Q: The target is acyl carrier protein from Cellulomonas, or possibly one domain of it.

Target sequence: MTAQDVTRHGPGTGPEEIRAVVLRYLARYVDDVAVLDRERLISDGWLDSLAAIGLVAHLERSFGLEVGDEDLELTNFDSLDAVTALVVRKLAG

Starting nanobody, numbered sequentially along the chain: QVQLVESGGGLVQAEGSLRLSCLVSGDTLSGHVMGWYRQAPGKQREFVARINLRGRTDYADSVRGRFTISKDNSKKTLYLQMGSLQPEDTAVYYCRLNKGDQYWGQGTQVTVSS

Backbone model:
């Protein structure tokens, strides 16, 4: 018998919680992630391709999702809002 | 293994200038957000300047217009040109590089006398 299930609060999969997970990864590459609020992550020079590939892996581990080849477009990863929307989409379906 | 070594600090009179250097070994400068921070005695380390992968720069309000961050990829060196120095700029200055983790130099002392 387990205590009240650990996962009842687990995913925190609302958009704000997803954004926080993304920002924790980005903090490894940008000293103040607040500067990214209206920036294009790759196009504006905050992440290189290797960091972006690492972001994909981070999302897959954090949310238990699979990012397929069809998801690997710049428009899905070039802003905080876009990355968040991608994760929401993948979790819904 | 990435290492950062700052140099160029020293004693300077108010309104003077210094140029700090940060030599990076074990990697290139390309692909990394880099910056300068400083810590005065009894204070928390504070942001001074940053430069991103495309060369865009940001500055703390207290130094904007007086300090210029730049880099030379061929020399693997980040610079901070400091002008119009004031006693309030006295601090240990640290170079920072972001590469999946945070890397810091050991710091260089800047002392501005009135």
């Amino acid at each position: 018998m387990t205590a009240q299930d650990v996962t009842r609060h687990g995913p925190g999969t609302g958009p704000e919680e997803i954004r926080a997970v993304v920002l924790r990864y980005l903090a490894r590459y940008v000293d103040d992630v607040a500067v990214l609020d209206r920036e294009r992550l790759i196009s504006d020079g905050w992440l290189d391709s290797l960091a972006a590939i690492g972001l994909v892996a981070h999302l897959e581990r954090s949310f238990g999702l699979e990012v397929g080849d069809e998801d690997l477009e710049l428009t899905n990863f070039d802003s905080l809002d876009a990355v968040t929307a991608l994760v929401v989409r993948k979790l819904a379906g | 293994q990435v290492q950062l070594v700052e140099s160029g600090g020293g004693l300077v009179q108010a309104e003077g200038s210094l140029r700090l250097s940060c030599l990076v070994s074990g990697d290139t400068l390309s692909g990394h957000v880099m910056g300068w921070y400083r810590q005065a005695p009894g204070k928390q380390r504070e942001f001074v300047a940053r430069i991103n992968l495309r060369g865009r720069t940001d500055y703390a309000d207290s130094v904007r217009g007086r300090f210029t961050i730049s880099k030379d990829n061929s020399k693997k060196t980040l610079y901070l040109q400091m002008g119009s120095l004031q006693p309030e700029d006295t601090a240990v200055y640290y170079c920072r590089l972001n590469k999946g983790d945070q890397y810091w130099g050991q710091g260089t002392q800047v002392t501005v006398s009135s």

A: Every structure and binding change here is a computer prediction, with nothing measured.

Q: What happens with leucine in place of Arg96, in the binder's CDR3?

A: It is predicted to bind better and becomes the running best. Leucine rests against the target's Asp31, as arginine did, while the binder's Asn98 gains contact with target Val30 and Asp31. The arginine made no salt bridge, so its charge may have been contributing little in this setting.

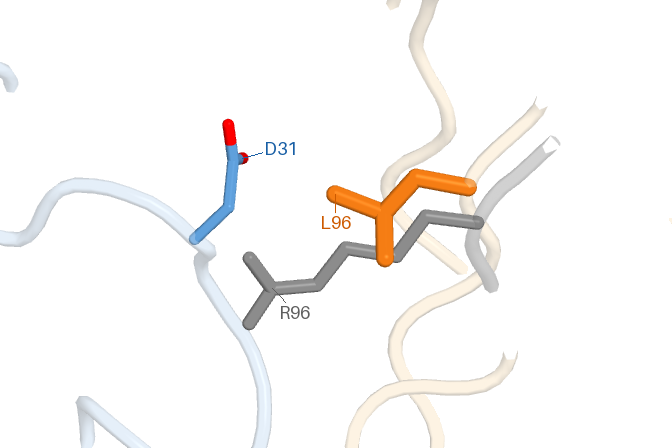
Leucine in place of Arg96 beside target Asp31, with the old side chain gray, the new one orange and target residues blue. Throughout, dashed lines are the polar contacts of just the one model drawn; the text counts only contacts that most of the models share.

Q: How about asparagine in place of Gly31 in CDR1, with tryptophan in place of Gly100 in CDR3?

A: Predicted binding is far worse, and no reliable complex emerges. The binder's Gly31 only grazed target Asp48, while its Gly100 made a backbone hydrogen bond with target Arg28. Either new side chain could crowd the interface or strain a loop, but their effects can't be separated.

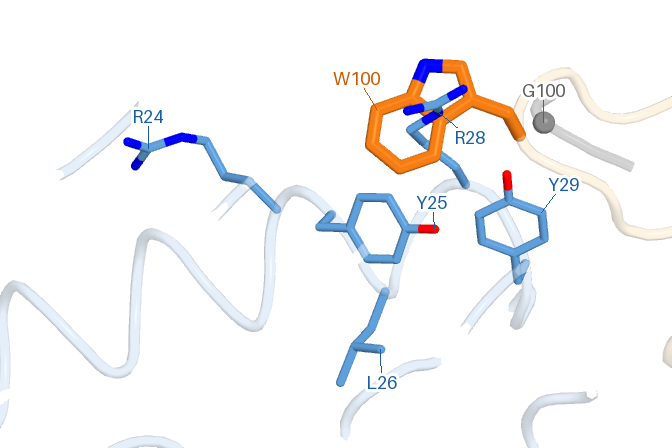
Tryptophan in place of Gly100, near target Tyr25, Arg28 and Tyr29.

Q: And aspartate in place of the binder's Asn98?

A: This is predicted to bind much worse, with no dependable placement on the target. Asparagine lay against target Tyr29, Val30 and Asp31, hydrogen-bonding to the Asp31 backbone. Aspartate has a similar shape but lacks the amide donor, and its negative charge probably clashes with Asp31.

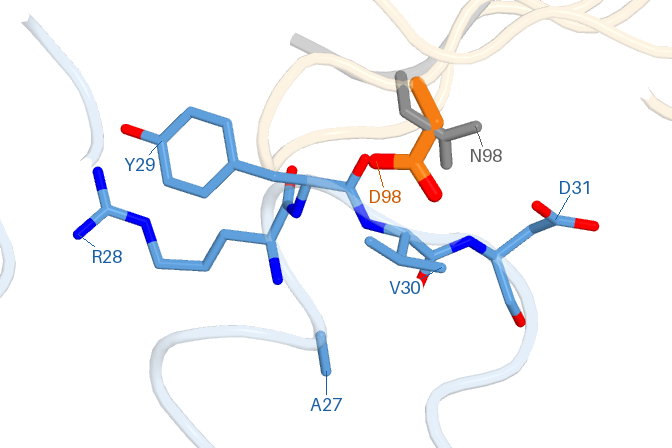
Aspartate in place of Asn98, near target Tyr29, Val30 and Asp31.

Q: In CDR2, what does glutamate in place of Arg50 do?

A: The nanobody is predicted to bind far worse, and its position becomes uncertain. Arginine formed a salt bridge with target Asp31 and leaned on target Trp46. Reversing the charge likely turns that attraction into repulsion.

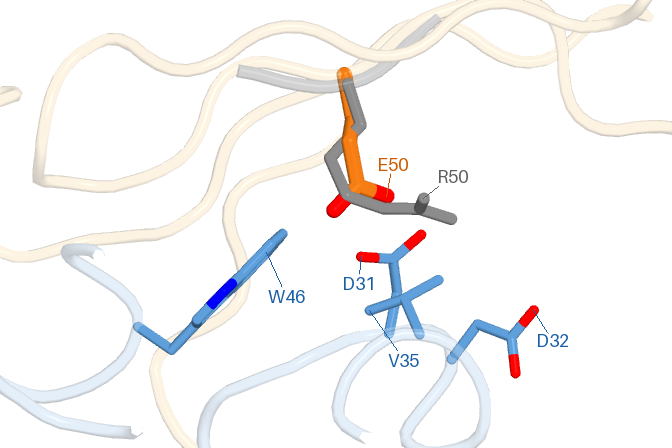
Glutamate in place of Arg50, near target Asp31, Asp32 and Trp46.

Q: Suppose the binder has asparagine in place of Leu53 in CDR2, and arginine in place of Leu96.

A: Much worse binding is predicted, without a trustworthy structure. Leu53 covered the target loop from Gly45 to Asp48 and made a backbone hydrogen bond with Gly45, while Leu96 touched target Asp31. The starting design docked with Arg96, so suspicion falls mainly on position 53, where polar asparagine may be a poor partner for target Trp46 and Leu47.

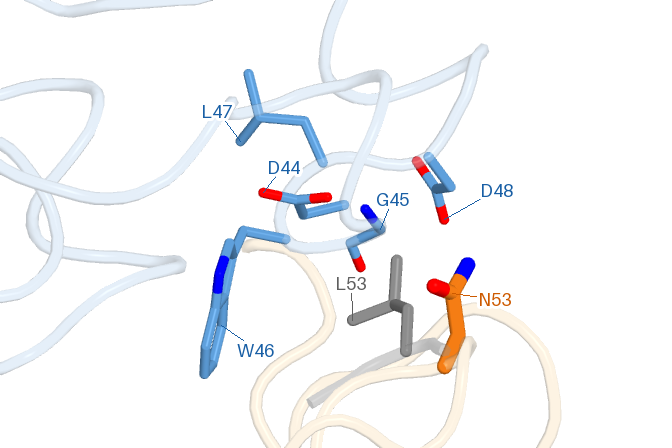
Asparagine in place of Leu53, near target Gly45, Trp46, Leu47 and Asp48.

Q: What if asparagine in place of Leu53 comes with isoleucine in place of Arg56, also in CDR2?

A: That pair is predicted to bind far worse too, again with no credible docking. Besides giving up leucine's hydrophobic surface, it removes the charge Arg56 used in a salt bridge with target Glu39. Either loss could matter.

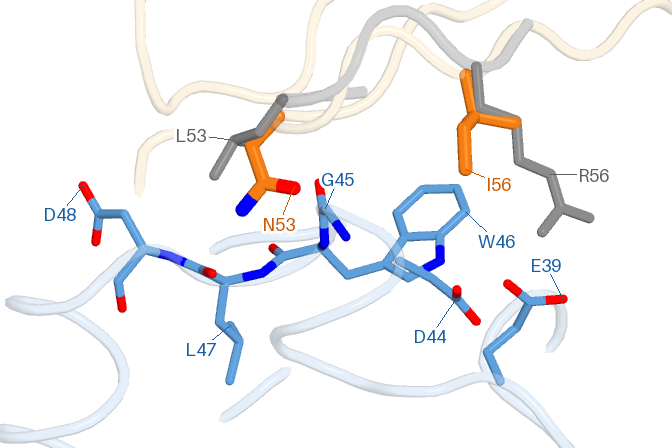
Asparagine in place of Leu53 and isoleucine in place of Arg56, near target Glu39 and Gly45 to Asp48.

Q: How does the binder fare with tyrosine in place of Arg50 and leucine in place of Arg56?

A: It is expected to bind much worse, and no convincing complex forms. The arginines paired with target Asp31 and Glu39 respectively, and neither replacement can make a salt bridge. This acidic surface seems to want positive partners, though each swap's share is unknown.

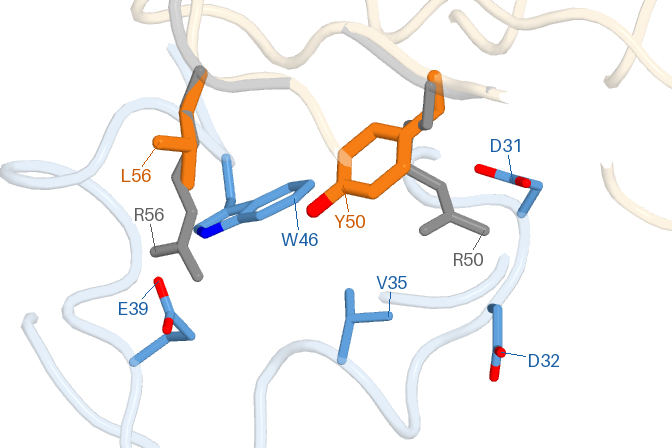
Tyrosine in place of Arg50 and leucine in place of Arg56, near target Asp31, Glu39 and Trp46.

Q: Back in CDR3, what about valine in place of Asn98 and isoleucine in place of Gly100?

A: The prediction is far worse binding, with the arrangement unresolved. Valine can't reproduce asparagine's side-chain hydrogen bonding at target Asp31, and isoleucine adds bulk where glycine bonded to the backbone of target Arg28. Both branch close to the main chain, which may restrict the loop's shape.

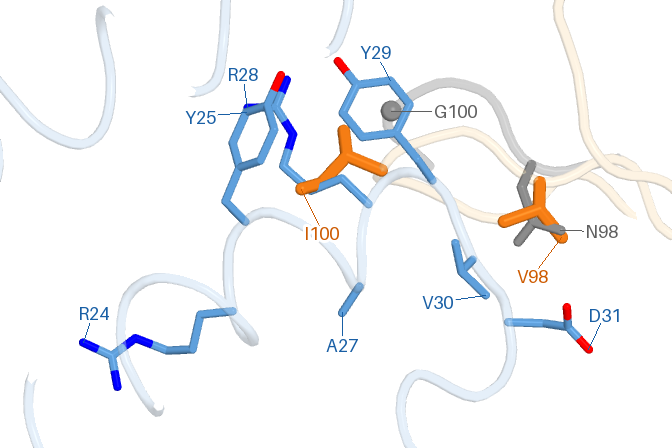
Valine in place of Asn98 and isoleucine in place of Gly100, near target Arg28 to Asp31.

Q: And glycine in place of both Asn98 and Lys99 in that loop?

A: Together they are predicted to bind better, and both join Leu96 in the running best. Gly98 only brushes target Ala27 to Asp31, giving up asparagine's closer contacts. Where Lys99 skimmed target Arg28, Gly99 makes a backbone hydrogen bond with target Ala27, although the binder's Gly100 loses its bond to Arg28.

In CDR1, His32 and Val33 now rest on target Tyr29, and Val33 bonds to it backbone to backbone. A slimmer, more flexible CDR3 may let CDR1 approach, but neither swap can take the credit alone.

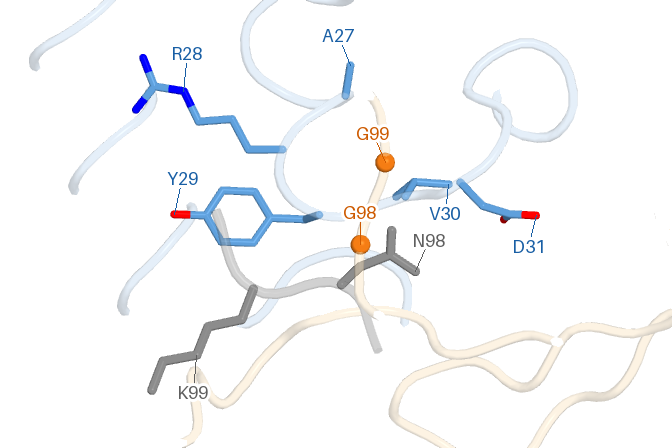
Glycines in place of Asn98 and Lys99, beside target Ala27 to Asp31.

Q: What comes of alanine in place of the binder's Gly31?

A: It is predicted to bind far worse. Glycine lightly touched target Tyr29 and Asp48, whereas alanine has no lasting contact. The binder's Val33 loses its hold on Tyr29, and its Arg50 ends up near the like-charged target Arg38. CDR1 may need a backbone shape that glycine adopts most easily, which would also fit the round with asparagine here.

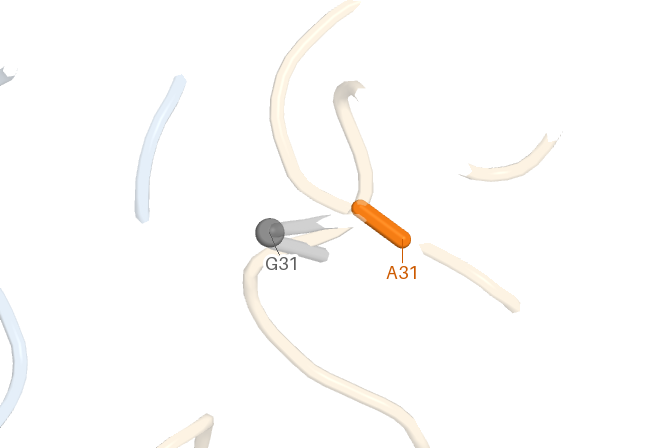
Alanine in place of Gly31, with no target residue close enough to draw.

Q: Take lysine in place of Arg54 in CDR2, along with arginine in place of Leu96.

A: Better binding is predicted, and the running best takes both swaps. Lysine keeps arginine's hydrogen bond to the target's Ser43 backbone and its contact with Gly45, but no longer lies against Asp44. Arg96 touches target Asp31 as leucine did and adds a hydrogen bond to its backbone. The binder's Asn52 gains a bond to the Gly45 backbone, while its Arg56 leaves target Trp46.

This undoes the first round's swap. The neighboring glycines may now give arginine room, or the gain may come from lysine.

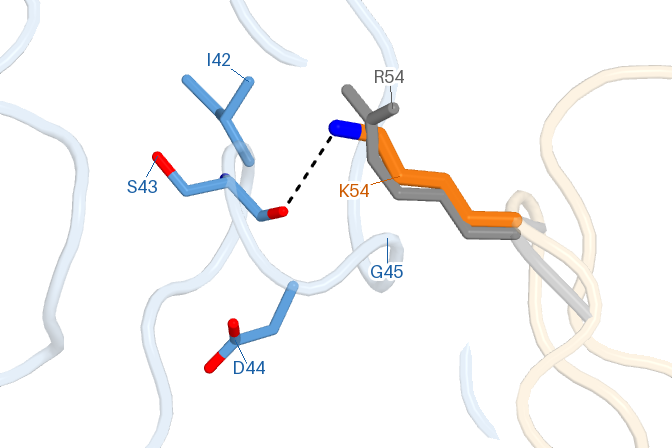
Lysine in place of Arg54, beside target Ser43, Asp44 and Gly45.

Q: What about tryptophan in place of Val33 in CDR1 and arginine in place of Asn52 in CDR2?

A: This design is predicted to bind much worse. Trp33 keeps valine's neighbors, target Tyr29, Val30 and Trp46, and reaches Asp31 too. Arg52 gains a salt bridge with target Glu39 but drops asparagine's bond to the Gly45 backbone. Meanwhile the binder's His32 leaves Tyr29, and its Lys54 loses target Ser43 and Gly45. The added bulk seems to displace contacts worth more than the new ones.

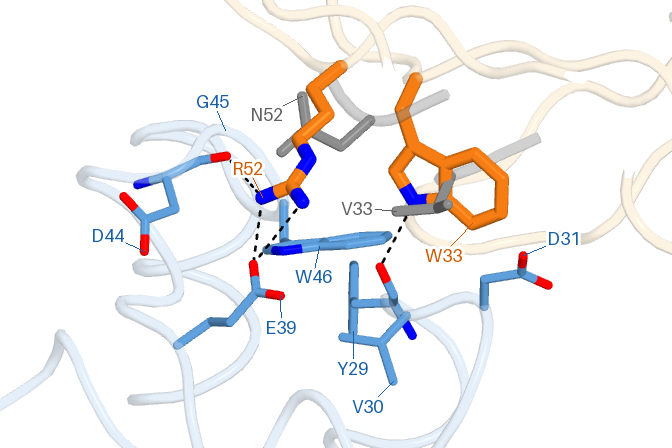
Tryptophan in place of Val33 and arginine in place of Asn52, near target Tyr29, Glu39, Gly45 and Trp46.

Q: And serine in place of the binder's Asn52, with histidine in place of its Gly100?

A: Binding is predicted to be far worse. Asparagine hydrogen-bonded to the backbones of target Asp44 and Gly45, but serine bonds only to Asp44. Histidine bonds to target Arg28, where glycine had merely grazed Ala27, yet CDR1 loosens its grip on target Tyr29. Either swap could be responsible.

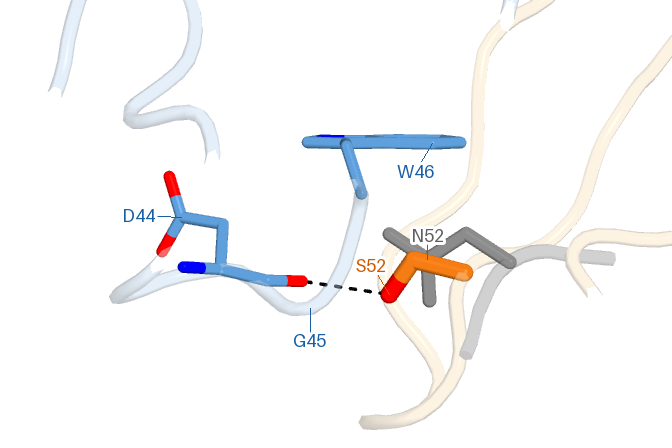
Serine in place of Asn52, beside target Asp44, Gly45 and Trp46.

Q: How does CDR2 take leucine in place of Asn52 and lysine in place of Arg56?

A: The pair is predicted to bind far worse, with no reliable fit. Leucine's side chain can't hydrogen-bond to the backbone of target Asp44 or Gly45. Lysine keeps the charge that paired with target Glu39, so leucine is the likelier cause, though this round doesn't isolate it.

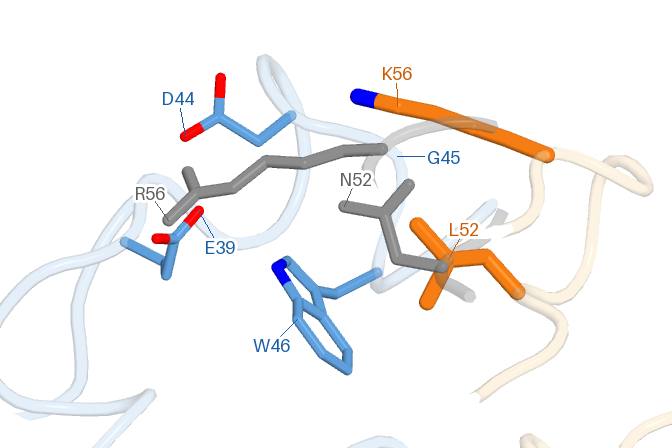
Leucine in place of Asn52 and lysine in place of Arg56, near target Glu39 and Asp44 to Trp46.

Q: What does valine in place of the binder's Gly99 do?

A: Much worse binding is expected. The backbone hydrogen bond moves from target Ala27 to Arg28, and valine settles against Tyr29. The binder's Arg50 gains a salt bridge with target Asp32, while its Asn52 loses the Gly45 bond. A side chain here may nudge the whole nanobody into a poorer position.

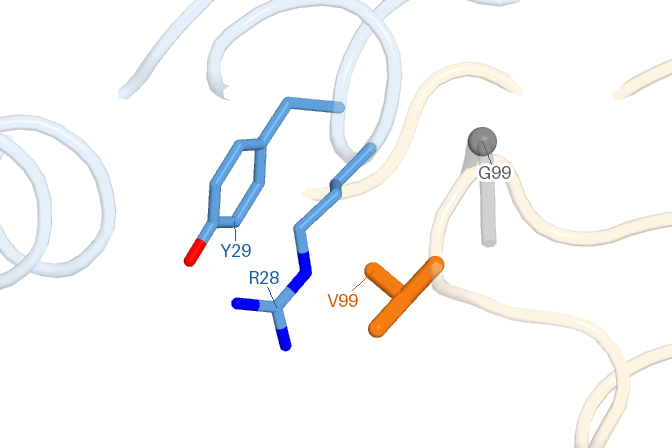
Valine in place of Gly99, beside target Arg28 and Tyr29.

Q: What about methionine in place of the binder's Asn52, on its own?

A: That alone is predicted to bind far worse, leaving no believable complex. Methionine lacks the amide that engaged the backbone of target Asp44 and Gly45. With the arginine, serine and leucine rounds, this suggests that both asparagine's size and its hydrogen bonding matter.

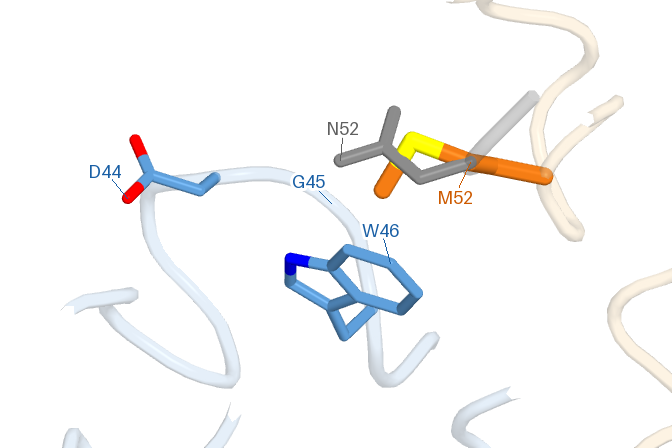
Methionine in place of Asn52, near target Asp44, Gly45 and Trp46.

Q: And glutamate in place of the binder's Lys54?

A: The variant is predicted to bind much worse and finds no dependable position. Lysine, like arginine before it, hydrogen-bonded to the backbone of target Ser43. Glutamate can't donate that bond and is probably repelled by nearby target Asp44.

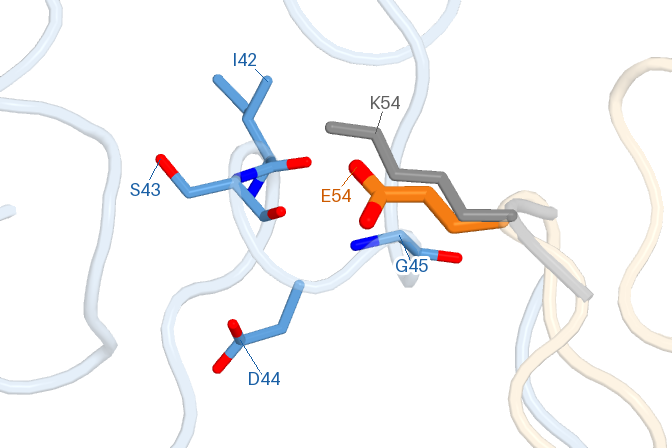
Glutamate in place of Lys54, near target Ser43, Asp44 and Gly45.

Q: In CDR3, how does tyrosine in place of Gly98 fare?

A: Predicted binding is far worse. The ring presses on target Tyr29 and Asp31, which glycine only brushed, and the binder's Arg50 and Arg96 gain salt bridges with target Asp32 and Asp31 respectively. But its His32 loses Tyr29, and its Val33 loses both the Tyr29 backbone bond and contact with target Val30. Tyrosine appears to crowd out CDR1.

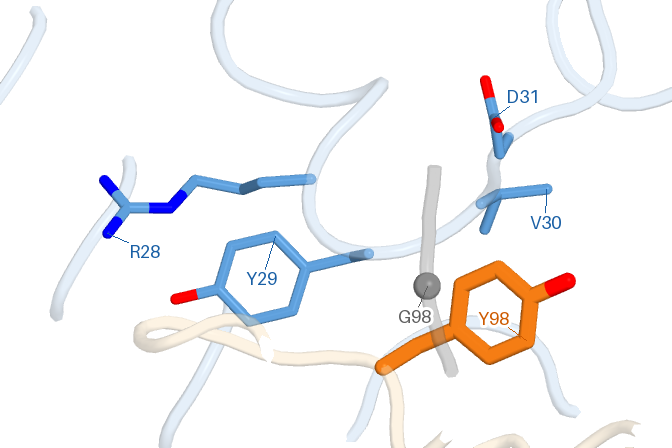
Tyrosine in place of Gly98, beside target Arg28 to Asp31.

Q: What if the binder has histidine in place of Lys54 and tryptophan in place of Gly98?

A: It too is predicted to bind far worse. Histidine touches target Asp44 and Gly45 but lacks lysine's bond to Ser43. Tryptophan lies on target Arg28, Tyr29 and Asp31, and CDR1 loses the same contacts as with tyrosine. That echo suggests crowding at position 98, though histidine may contribute.

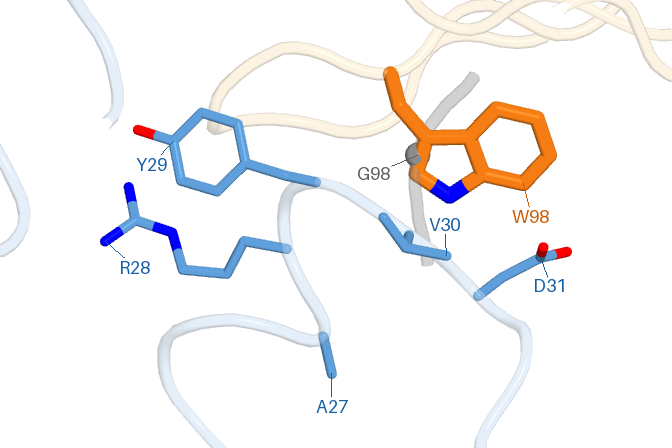
Tryptophan in place of Gly98, beside target Arg28, Tyr29 and Asp31.

Q: Which design comes out best overall?

A: The one with lysine in place of Arg54 and glycine in place of both Asn98 and Lys99, with Arg96 restored. It is predicted to bind far better than the start, and its interface is modelled with confidence.

Final sequence: QVQLVESGGGLVQAEGSLRLSCLVSGDTLSGHVMGWYRQAPGKQREFVARINLKGRTDYADSVRGRFTISKDNSKKTLYLQMGSLQPEDTAVYYCRLGGGDQYWGQGTQVTVSS

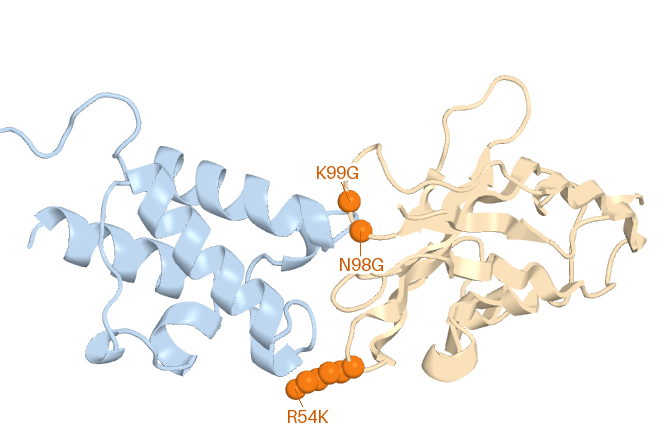
The final complex, with the target pale blue, the binder pale orange and side chains that differ from the start as orange spheres.

Q: What does this target want from a binder?

A: The predictions favor positive side chains facing its acidic surface: binder Arg50 at target Asp31, Arg56 at Glu39, and Lys54 at the Ser43 backbone. The binder's framework Tyr37 and CDR3 Arg96 also hydrogen-bond to Asp31, though the best choice at 96 may depend on its surroundings. Along the target's Asp44 to Asp48 loop, they favor an amide at binder position 52 and hydrophobic leucine at 53.

They also favor glycine at binder positions 31, 98 and 99, which seems to let His32 and Val33 sit against target Tyr29. Gly100 is worth keeping, though it is only ever swapped alongside another residue. The things to avoid are negative charge at binder positions 50, 54 and 98, replacing Asn52, and bulk that adds local contacts while pulling CDR1 away from the target.